# Mutating a nanobody against the ribonuclease VapC

The target is VapC, a bacterial ribonuclease. The site is an almost entirely helical surface, where a cluster of acidic side chains lies beside a hydrophobic patch bordered by an arginine.

Target sequence: MTVVVDTSAVLAVLLGEPDASRYADALSRNIGDLHMSAVSLVETRIVLESRKGPDAAADLETLIARVSIRVEAVTADQADRAWGAWRRFGKGCHPARLNLGDCFSYALVRALRGNLLYKGDDFSQTDVPALLG

Starting nanobody sequence: QVQLVESGGGVVQPGRSLRLSCAASGFTISTLSMGWYRQAPGKQRELVARIGPNGNYINYADSVKGRFTISRDNSKNTMYLQMNSLKPEDTAVYYCAAKEFILSGGFIDHWGQGTQVTVSS

Modelled complex:
Amino acid sequence: MTVVVDTSAVLAVLLGEPDASRYADALSRNIGDLHMSAVSLVETRIVLESRKGPDAAADLETLIARVSIRVEAVTADQADRAWGAWRRFGKGCHPARLNLGDCFSYALVRALRGNLLYKGDDFSQTDVPALLG
Amino acid sequence: QVQLVESGGGVVQPGRSLRLSCAASGFTISTLSMGWYRQAPGKQRELVARIGPNGNYINYADSVKGRFTISRDNSKNTMYLQMNSLKPEDTAVYYCAAKEFILSGGFIDHWGQGTQVTVSS
């Protein structure tokens, strides 16, 4: 089963949030089927480095390698899908208030016909298939 | 038994080079981020260089940029530090470290015992 991992789920694990184990378990159960947009990758790197310094970026690479997350390139089709997601659910357009990174996670999960692993309320007001119900 | 063993340390004159090696046994380093740290007498341990599992992420302390090069060879289960243009302030015990993500428990650090590097005229 194809799983797309949003920045929010990876940060829950790498920042040691109280519910980190829930997301770590979801990652471990889906090894071999994990995908992440390159946009989400850079967003995660920026947040980690900003909050925990340069060593935290290495922790992300360790996690990606350990659970075999496939980082997917951003294509023109992905950009079109992300723009469509923004028009439907974006900040200023909808109560979901998806940001740019969210729109690319949405676009990727739709393109791969998978489920999204995320934390928080970003996607709960969208039609995205959620890995954790 | 899981071990990291450093080698290649010694006494050298300023301006010379040394190459440190860190060999891992009892586990594979292919999914681990690896790093070199150093500790001078009376000082806190500090990061020297860090390298990601496949070599695509590398970070250096400002004090060693342009002089030191970190690398890894996953097929030999070994990490390296090439130290050029050595200065007396590089004198320290150098430690190899590896960071492992355990699916049930988060991150675990592994440390070597260290190798002495002394730069003196």

All structures and binding effects here come from computation, and none is measured. Residues are numbered sequentially along each chain, not by an antibody scheme.

The starting nanobody uses all three binding loops. In CDR1, Thr31 rests on target Ala65 and Arg66, and Ser33 hydrogen-bonds to target Thr62. In CDR2, Arg50, Pro53 and Tyr57 lie along the target from Pro54 to Ala65. In CDR3, Lys99 pairs with target Asp59, while Phe101, Leu103 and Phe107 cover the hydrophobic patch and its rim. Each variant is made from the best design so far, called the parent.

1. Owing to K99Y and L103Y, both in CDR3, the complex is predicted to weaken. In the parent, Lys99 forms a salt bridge with target Asp59, and Leu103 lies against target Ser28 and Arg66. The variant cannot be placed reliably, so its contacts are unknown. Losing the charge pair is a plausible cost, but the two mutations cannot be judged separately.

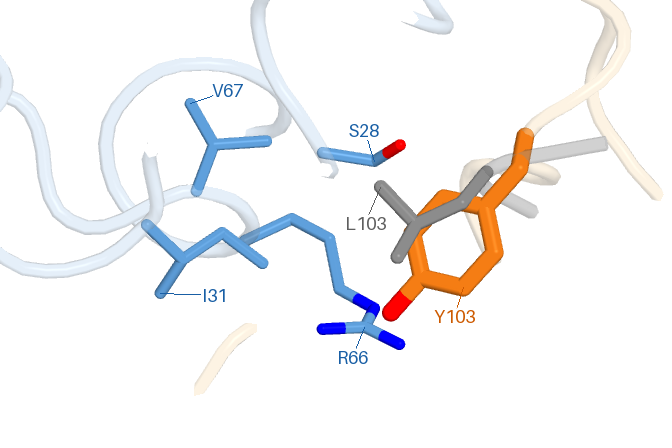
L103Y, laid onto the parent's pose near target Ser28, Ile31, Arg66 and Val67, with the old side chain gray, the new one orange and target residues blue. These views use one predicted model apiece and draw its polar contacts as dashes; only those that persist from model to model count as bonds in the text.

2. The L32T and P53F variant probably binds less strongly, according to the prediction. The parent's Leu32, in CDR1, only grazes target Thr62, whereas its Pro53, in CDR2, sits against target Glu61 and Ala65. No dependable pose emerges. A phenyl ring may crowd the helix where compact proline fits, or the polar threonine may unsettle CDR1.

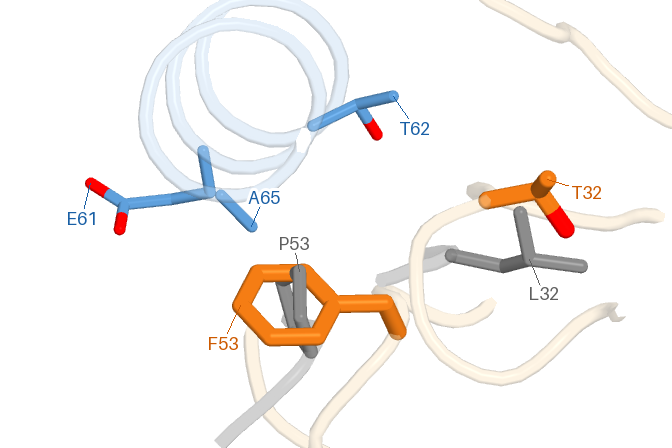
P53F and L32T, with target Glu61, Thr62 and Ala65.

3. Note that S33T with L103Y is expected to weaken the complex with the target. Binder Ser33 touches target Ala58 and hydrogen-bonds to Thr62 through both backbone and side chain. Threonine keeps the hydroxyl but adds a methyl group, while tyrosine puts a larger, more polar group where Leu103 meets target Ser28 and Arg66. With the variant's placement uncertain, either could be responsible.

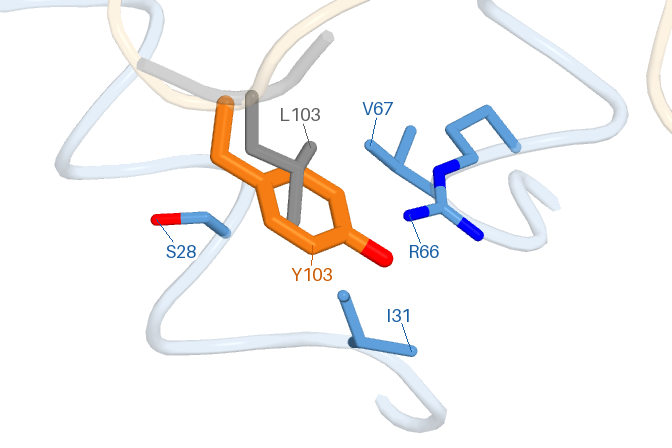
L103Y, with target Ser28, Ile31, Arg66 and Val67.

4. Built from the parent, the G52S and K99R variant is predicted to be the stronger binder. Gly52 in CDR2 has no steady contact, but serine there reaches target Glu61. Arg99 keeps the salt bridge to target Asp59, and its broad guanidinium group may engage the carboxylate better than lysine does. Either mutation could supply the gain, and both are carried forward.

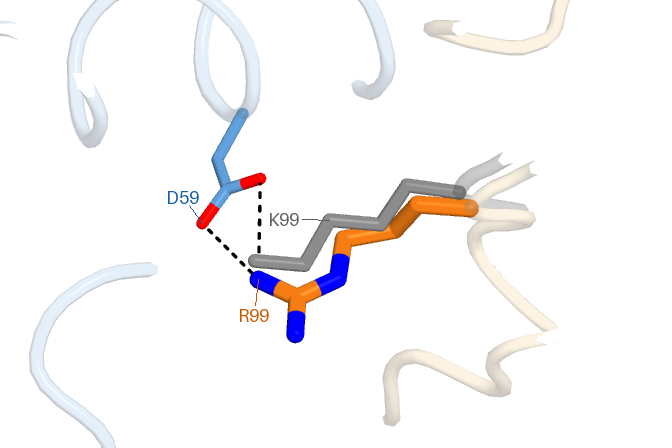
K99R, with target Asp59.

5. Applied to the new parent, R50G with F107M strongly disfavors predicted binding. In this parent, Arg50 also forms a salt bridge with target Asp59, and Phe107 lies across target Leu14, Asp59 and Thr62. The variant finds no convincing position. Removing a charged side chain and trading a flat ring for a flexible chain may weaken the polar and hydrophobic contacts together.

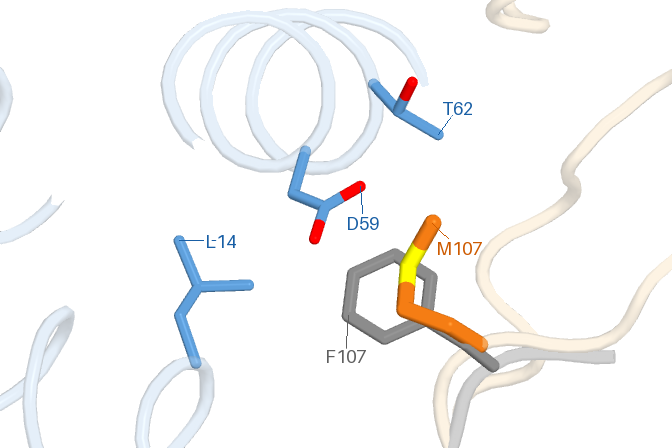
F107M, with target Leu14, Asp59 and Thr62.

6. With L103F, the modelled complex stays about as strong as before. Phenylalanine keeps leucine's contacts with target Ser28 and Arg66 and adds Ala24 and Val67. This edge of the patch appears to have room for a larger hydrophobic group, yet touching more residues brings no clear benefit. The parent keeps Leu103.

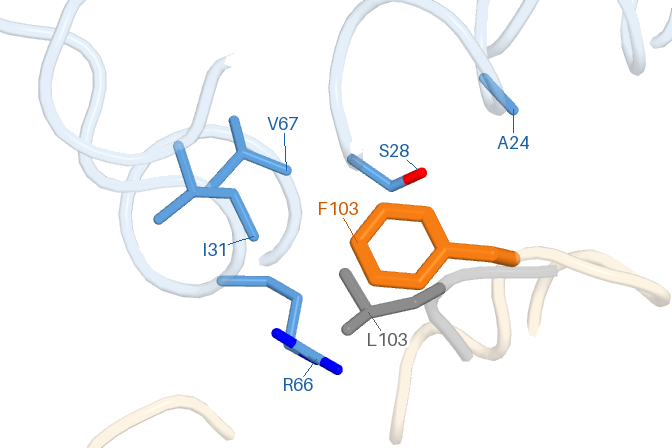
L103F, with target Ala24, Ser28, Ile31, Arg66 and Val67.

7. The R99Y and F101R variant is predicted to bind far less strongly. It gives up Arg99's salt bridge to target Asp59, along with the Phe101 ring that nestles against target Val13, Leu63 and Arg66. Its own contacts cannot be established. Arginine seems poorly suited to a greasy surface beside another positive charge, though the lost bridge may matter as much.

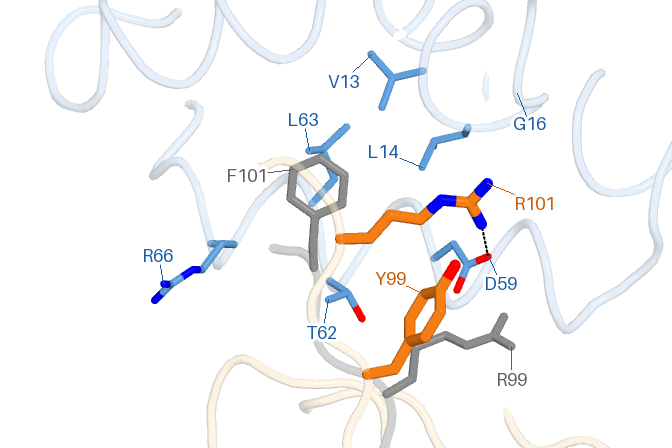
F101R and R99Y, with target residues including Val13, Asp59, Leu63 and Arg66.

8. Note that Y57R with F107Y is expected to weaken the complex greatly. The parent's Tyr57 hydrogen-bonds to the backbone of target Pro54 and covers Ala57 and Ala58, while its Phe107 meets target Leu14, Asp59 and Thr62. The variant has no trustworthy pose. Arginine may cover the alanines poorly, and a hydroxyl added at position 107 may be costly to bury.

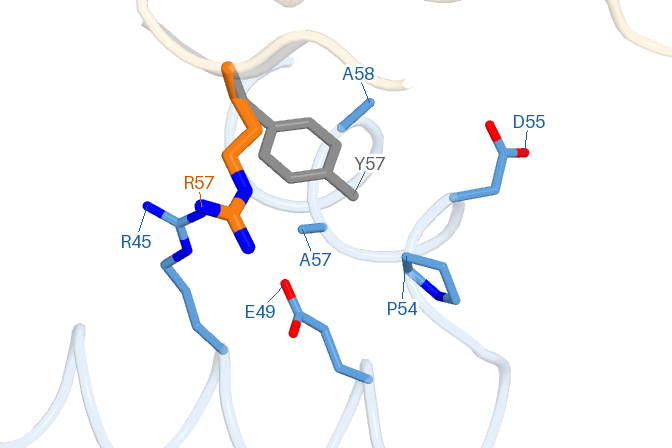
Y57R, laid onto the parent's pose, with target Arg45, Glu49, Pro54, Asp55, Ala57 and Ala58.

9. Built from the parent, the S33T and R99Y variant is computed to be much the weaker binder. The mutations alter the serine that hydrogen-bonds to target Thr62 and remove the charge paired with target Asp59, and the resulting geometry is unresolved. Every variant with Tyr99 has fared worse, which suggests the charge matters, although each carries a second mutation.

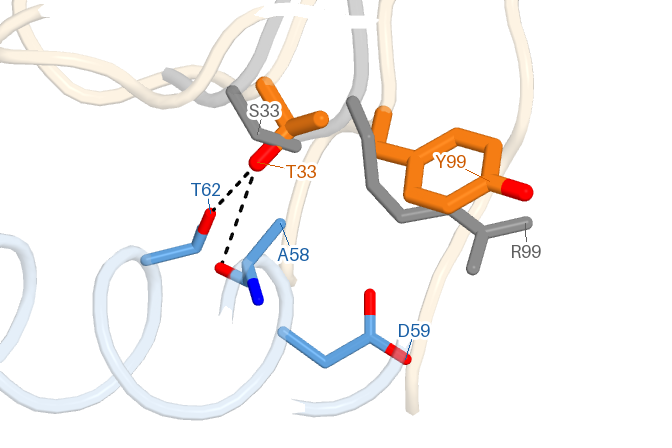
S33T and R99Y, with target Ala58, Asp59 and Thr62.

10. Applied to the parent, G106T favors predicted binding. Neither glycine nor threonine at this CDR3 position makes steady contact with the target. Elsewhere, binder Arg99 now packs against target Asp59 as well as pairing with its charge, while binder Arg50 loses its bridge to that residue. Threonine may restrict the loop usefully, but the contacts alone do not explain the gain. G106T is carried forward.

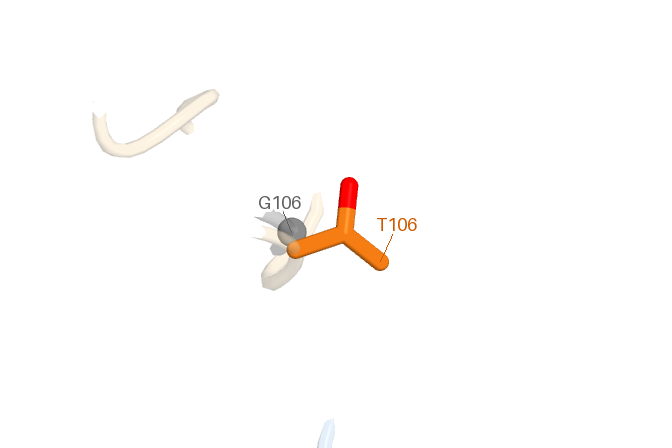
G106T, with no target residue close enough to be drawn.

11. Owing to P53H and G105R, the modelled complex weakens sharply. The parent's Pro53 fits against target Glu61, Thr62 and Ala65, and its Gly105, in CDR3, just brushes target Val13 and Ala24. Both replacements are much bulkier and change the backbone's conformational preferences. Crowding or loop distortion is plausible, but there is no reliable structure to confirm either.

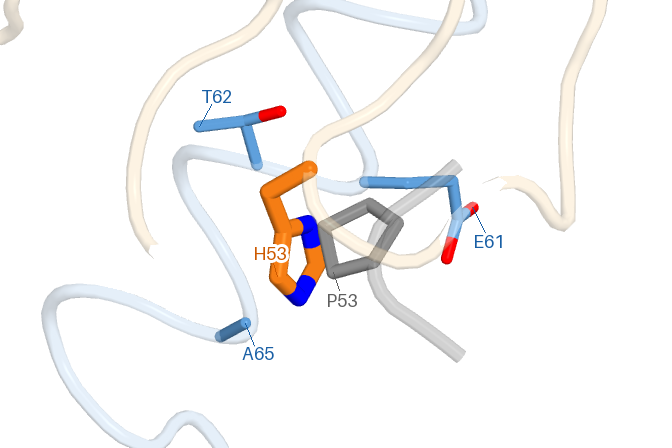
P53H, with target Glu61, Thr62 and Ala65.

12. The S33R and G105D variant is expected to bind far less strongly. In the parent, Ser33 makes a backbone hydrogen bond to target Thr62, and Gly105 skims target Val13 and Ala24. Where the new side chains settle is unclear. Aspartate would bring a charge toward nonpolar surface, and arginine needs much more room than serine, so this pair alone cannot identify the cause.

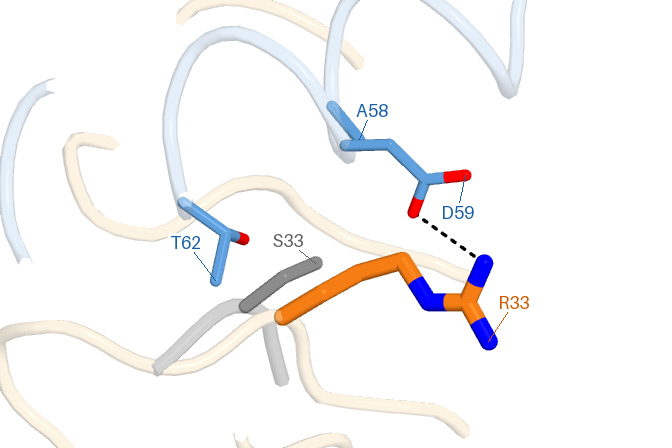
S33R, with target Ala58, Asp59 and Thr62.

13. Note that R99T is expected to weaken the complex with the target. Arg99 both rests against target Asp59 and forms a salt bridge with it, whereas threonine makes only glancing contact with target Thr62. Because the mutation stands alone, the loss belongs to position 99. A short, neutral side chain apparently lacks the reach and charge that the aspartate calls for.

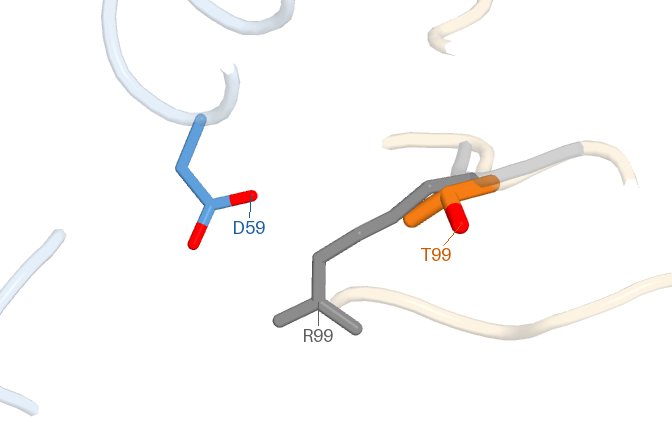
R99T, with target Asp59.

14. Built from the parent, the R50Y and P53S variant is predicted to be neither clearly stronger nor weaker. Tyr50 touches target Ala58 as arginine does, but Ser53 loosens proline's contacts with target Glu61, Thr62 and Ala65. Meanwhile, binder Ser52 gains contact with target Ala58, and binder Tyr57 packs against target Pro54 and hydrogen-bonds to Asp55. These CDR2 gains may offset the loss. Neither mutation is kept.

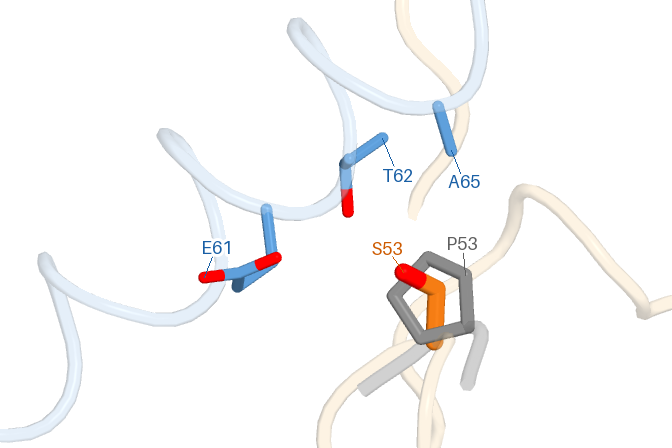
P53S, with target Glu61, Thr62 and Ala65.

15. Applied to the parent, N59R with R99N disfavors computed binding. At binder position 59, in CDR2, arginine turns a hydrogen bond with target Asp55 into a salt bridge with added packing. Binder Asn99, however, loses the bridge to target Asp59 and scarcely reaches that residue or Thr62. A new charge pair elsewhere does not seem to replace the one at position 99.

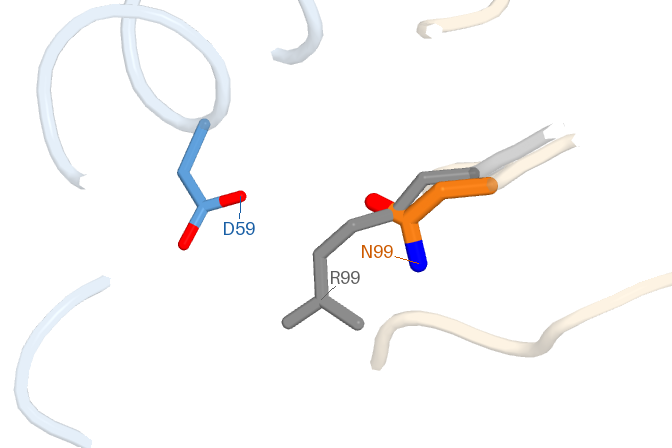
R99N, with target Asp59.

16. Owing to R99K, the complex is predicted to weaken. Lysine retains the salt bridge with target Asp59 but loses arginine's packing against it. This reversal isolates one mutation from variant 4 and shows that, in the present parent, positive charge is only part of the preference. The flat guanidinium group probably provides a closer fit.

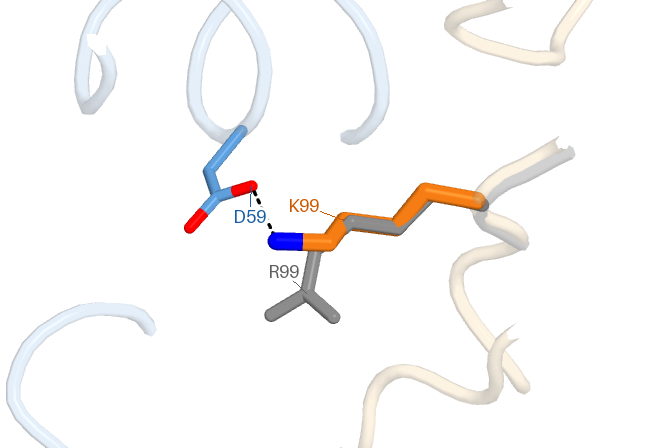
R99K, with target Asp59.

17. The L32A and S33R variant probably binds more strongly, according to the prediction. Ala32 gives up leucine's faint contact with target Thr62. Arg33 exchanges serine's backbone hydrogen bond to that threonine for a salt bridge with target Asp59, packing against Ala58 and a hydrogen bond to the backbone of Asp55. Binder Ser52 loses contact with target Glu61. Since S33R fares badly on the same parent in variant 12, its partner matters: G105D may be harmful, Ala32 may help accommodate arginine, or both. L32A and S33R are kept.

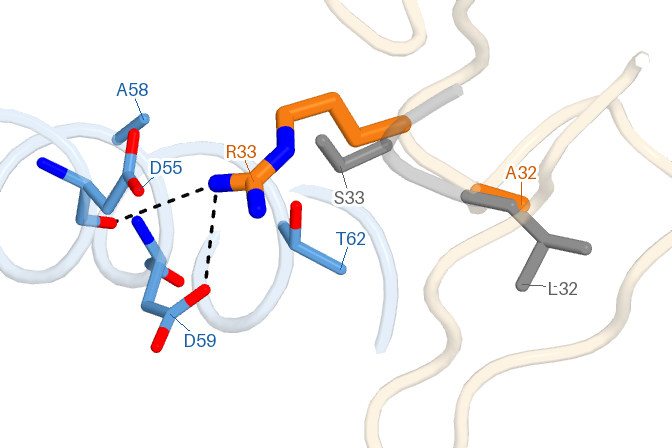
S33R and L32A, with target Asp55, Ala58, Asp59 and Thr62.

Variant 17 is the best design overall, carrying L32A, S33R, G52S, K99R and G106T. It is predicted to bind far better than the starting nanobody, and its interface is modelled with confidence.

Final nanobody sequence: QVQLVESGGGVVQPGRSLRLSCAASGFTISTARMGWYRQAPGKQRELVARISPNGNYINYADSVKGRFTISRDNSKNTMYLQMNSLKPEDTAVYYCAAREFILSGTFIDHWGQGTQVTVSS

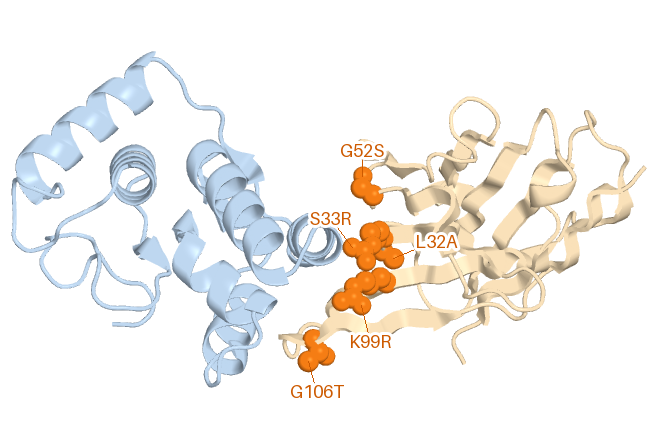
The whole final complex, with the target pale blue, the binder pale orange and side chains that differ from the start as orange spheres.

On the acidic side of the site, the predictions favor long, positively charged side chains. Binder Arg33 and Arg99 converge on target Asp59, and binder Arg50 pairs with target Asp55. The evidence is clearest at position 99, where arginine outperforms both lysine and threonine in single mutations. Nearby, binder Tyr57 hydrogen-bonds to target Arg45, while compact Thr31 and Pro53 lie against the target helix around Ala65.

On the hydrophobic side, they favor nonpolar side chains in CDR3: Phe101 against target Val13, Leu63, Arg66 and Val67, Phe107 against target Leu14, Asp59 and Thr62, and leucine or phenylalanine at binder position 103. Threonine is preferred to glycine at position 106, even without steady target contact.

The predictions argue against short or neutral residues at binder position 99. More tentatively, because these mutations come only in pairs, they also argue against replacing Phe101, Phe107 or Tyr57, putting tyrosine at 103, adding bulk at 53, or placing a charged side chain at 105.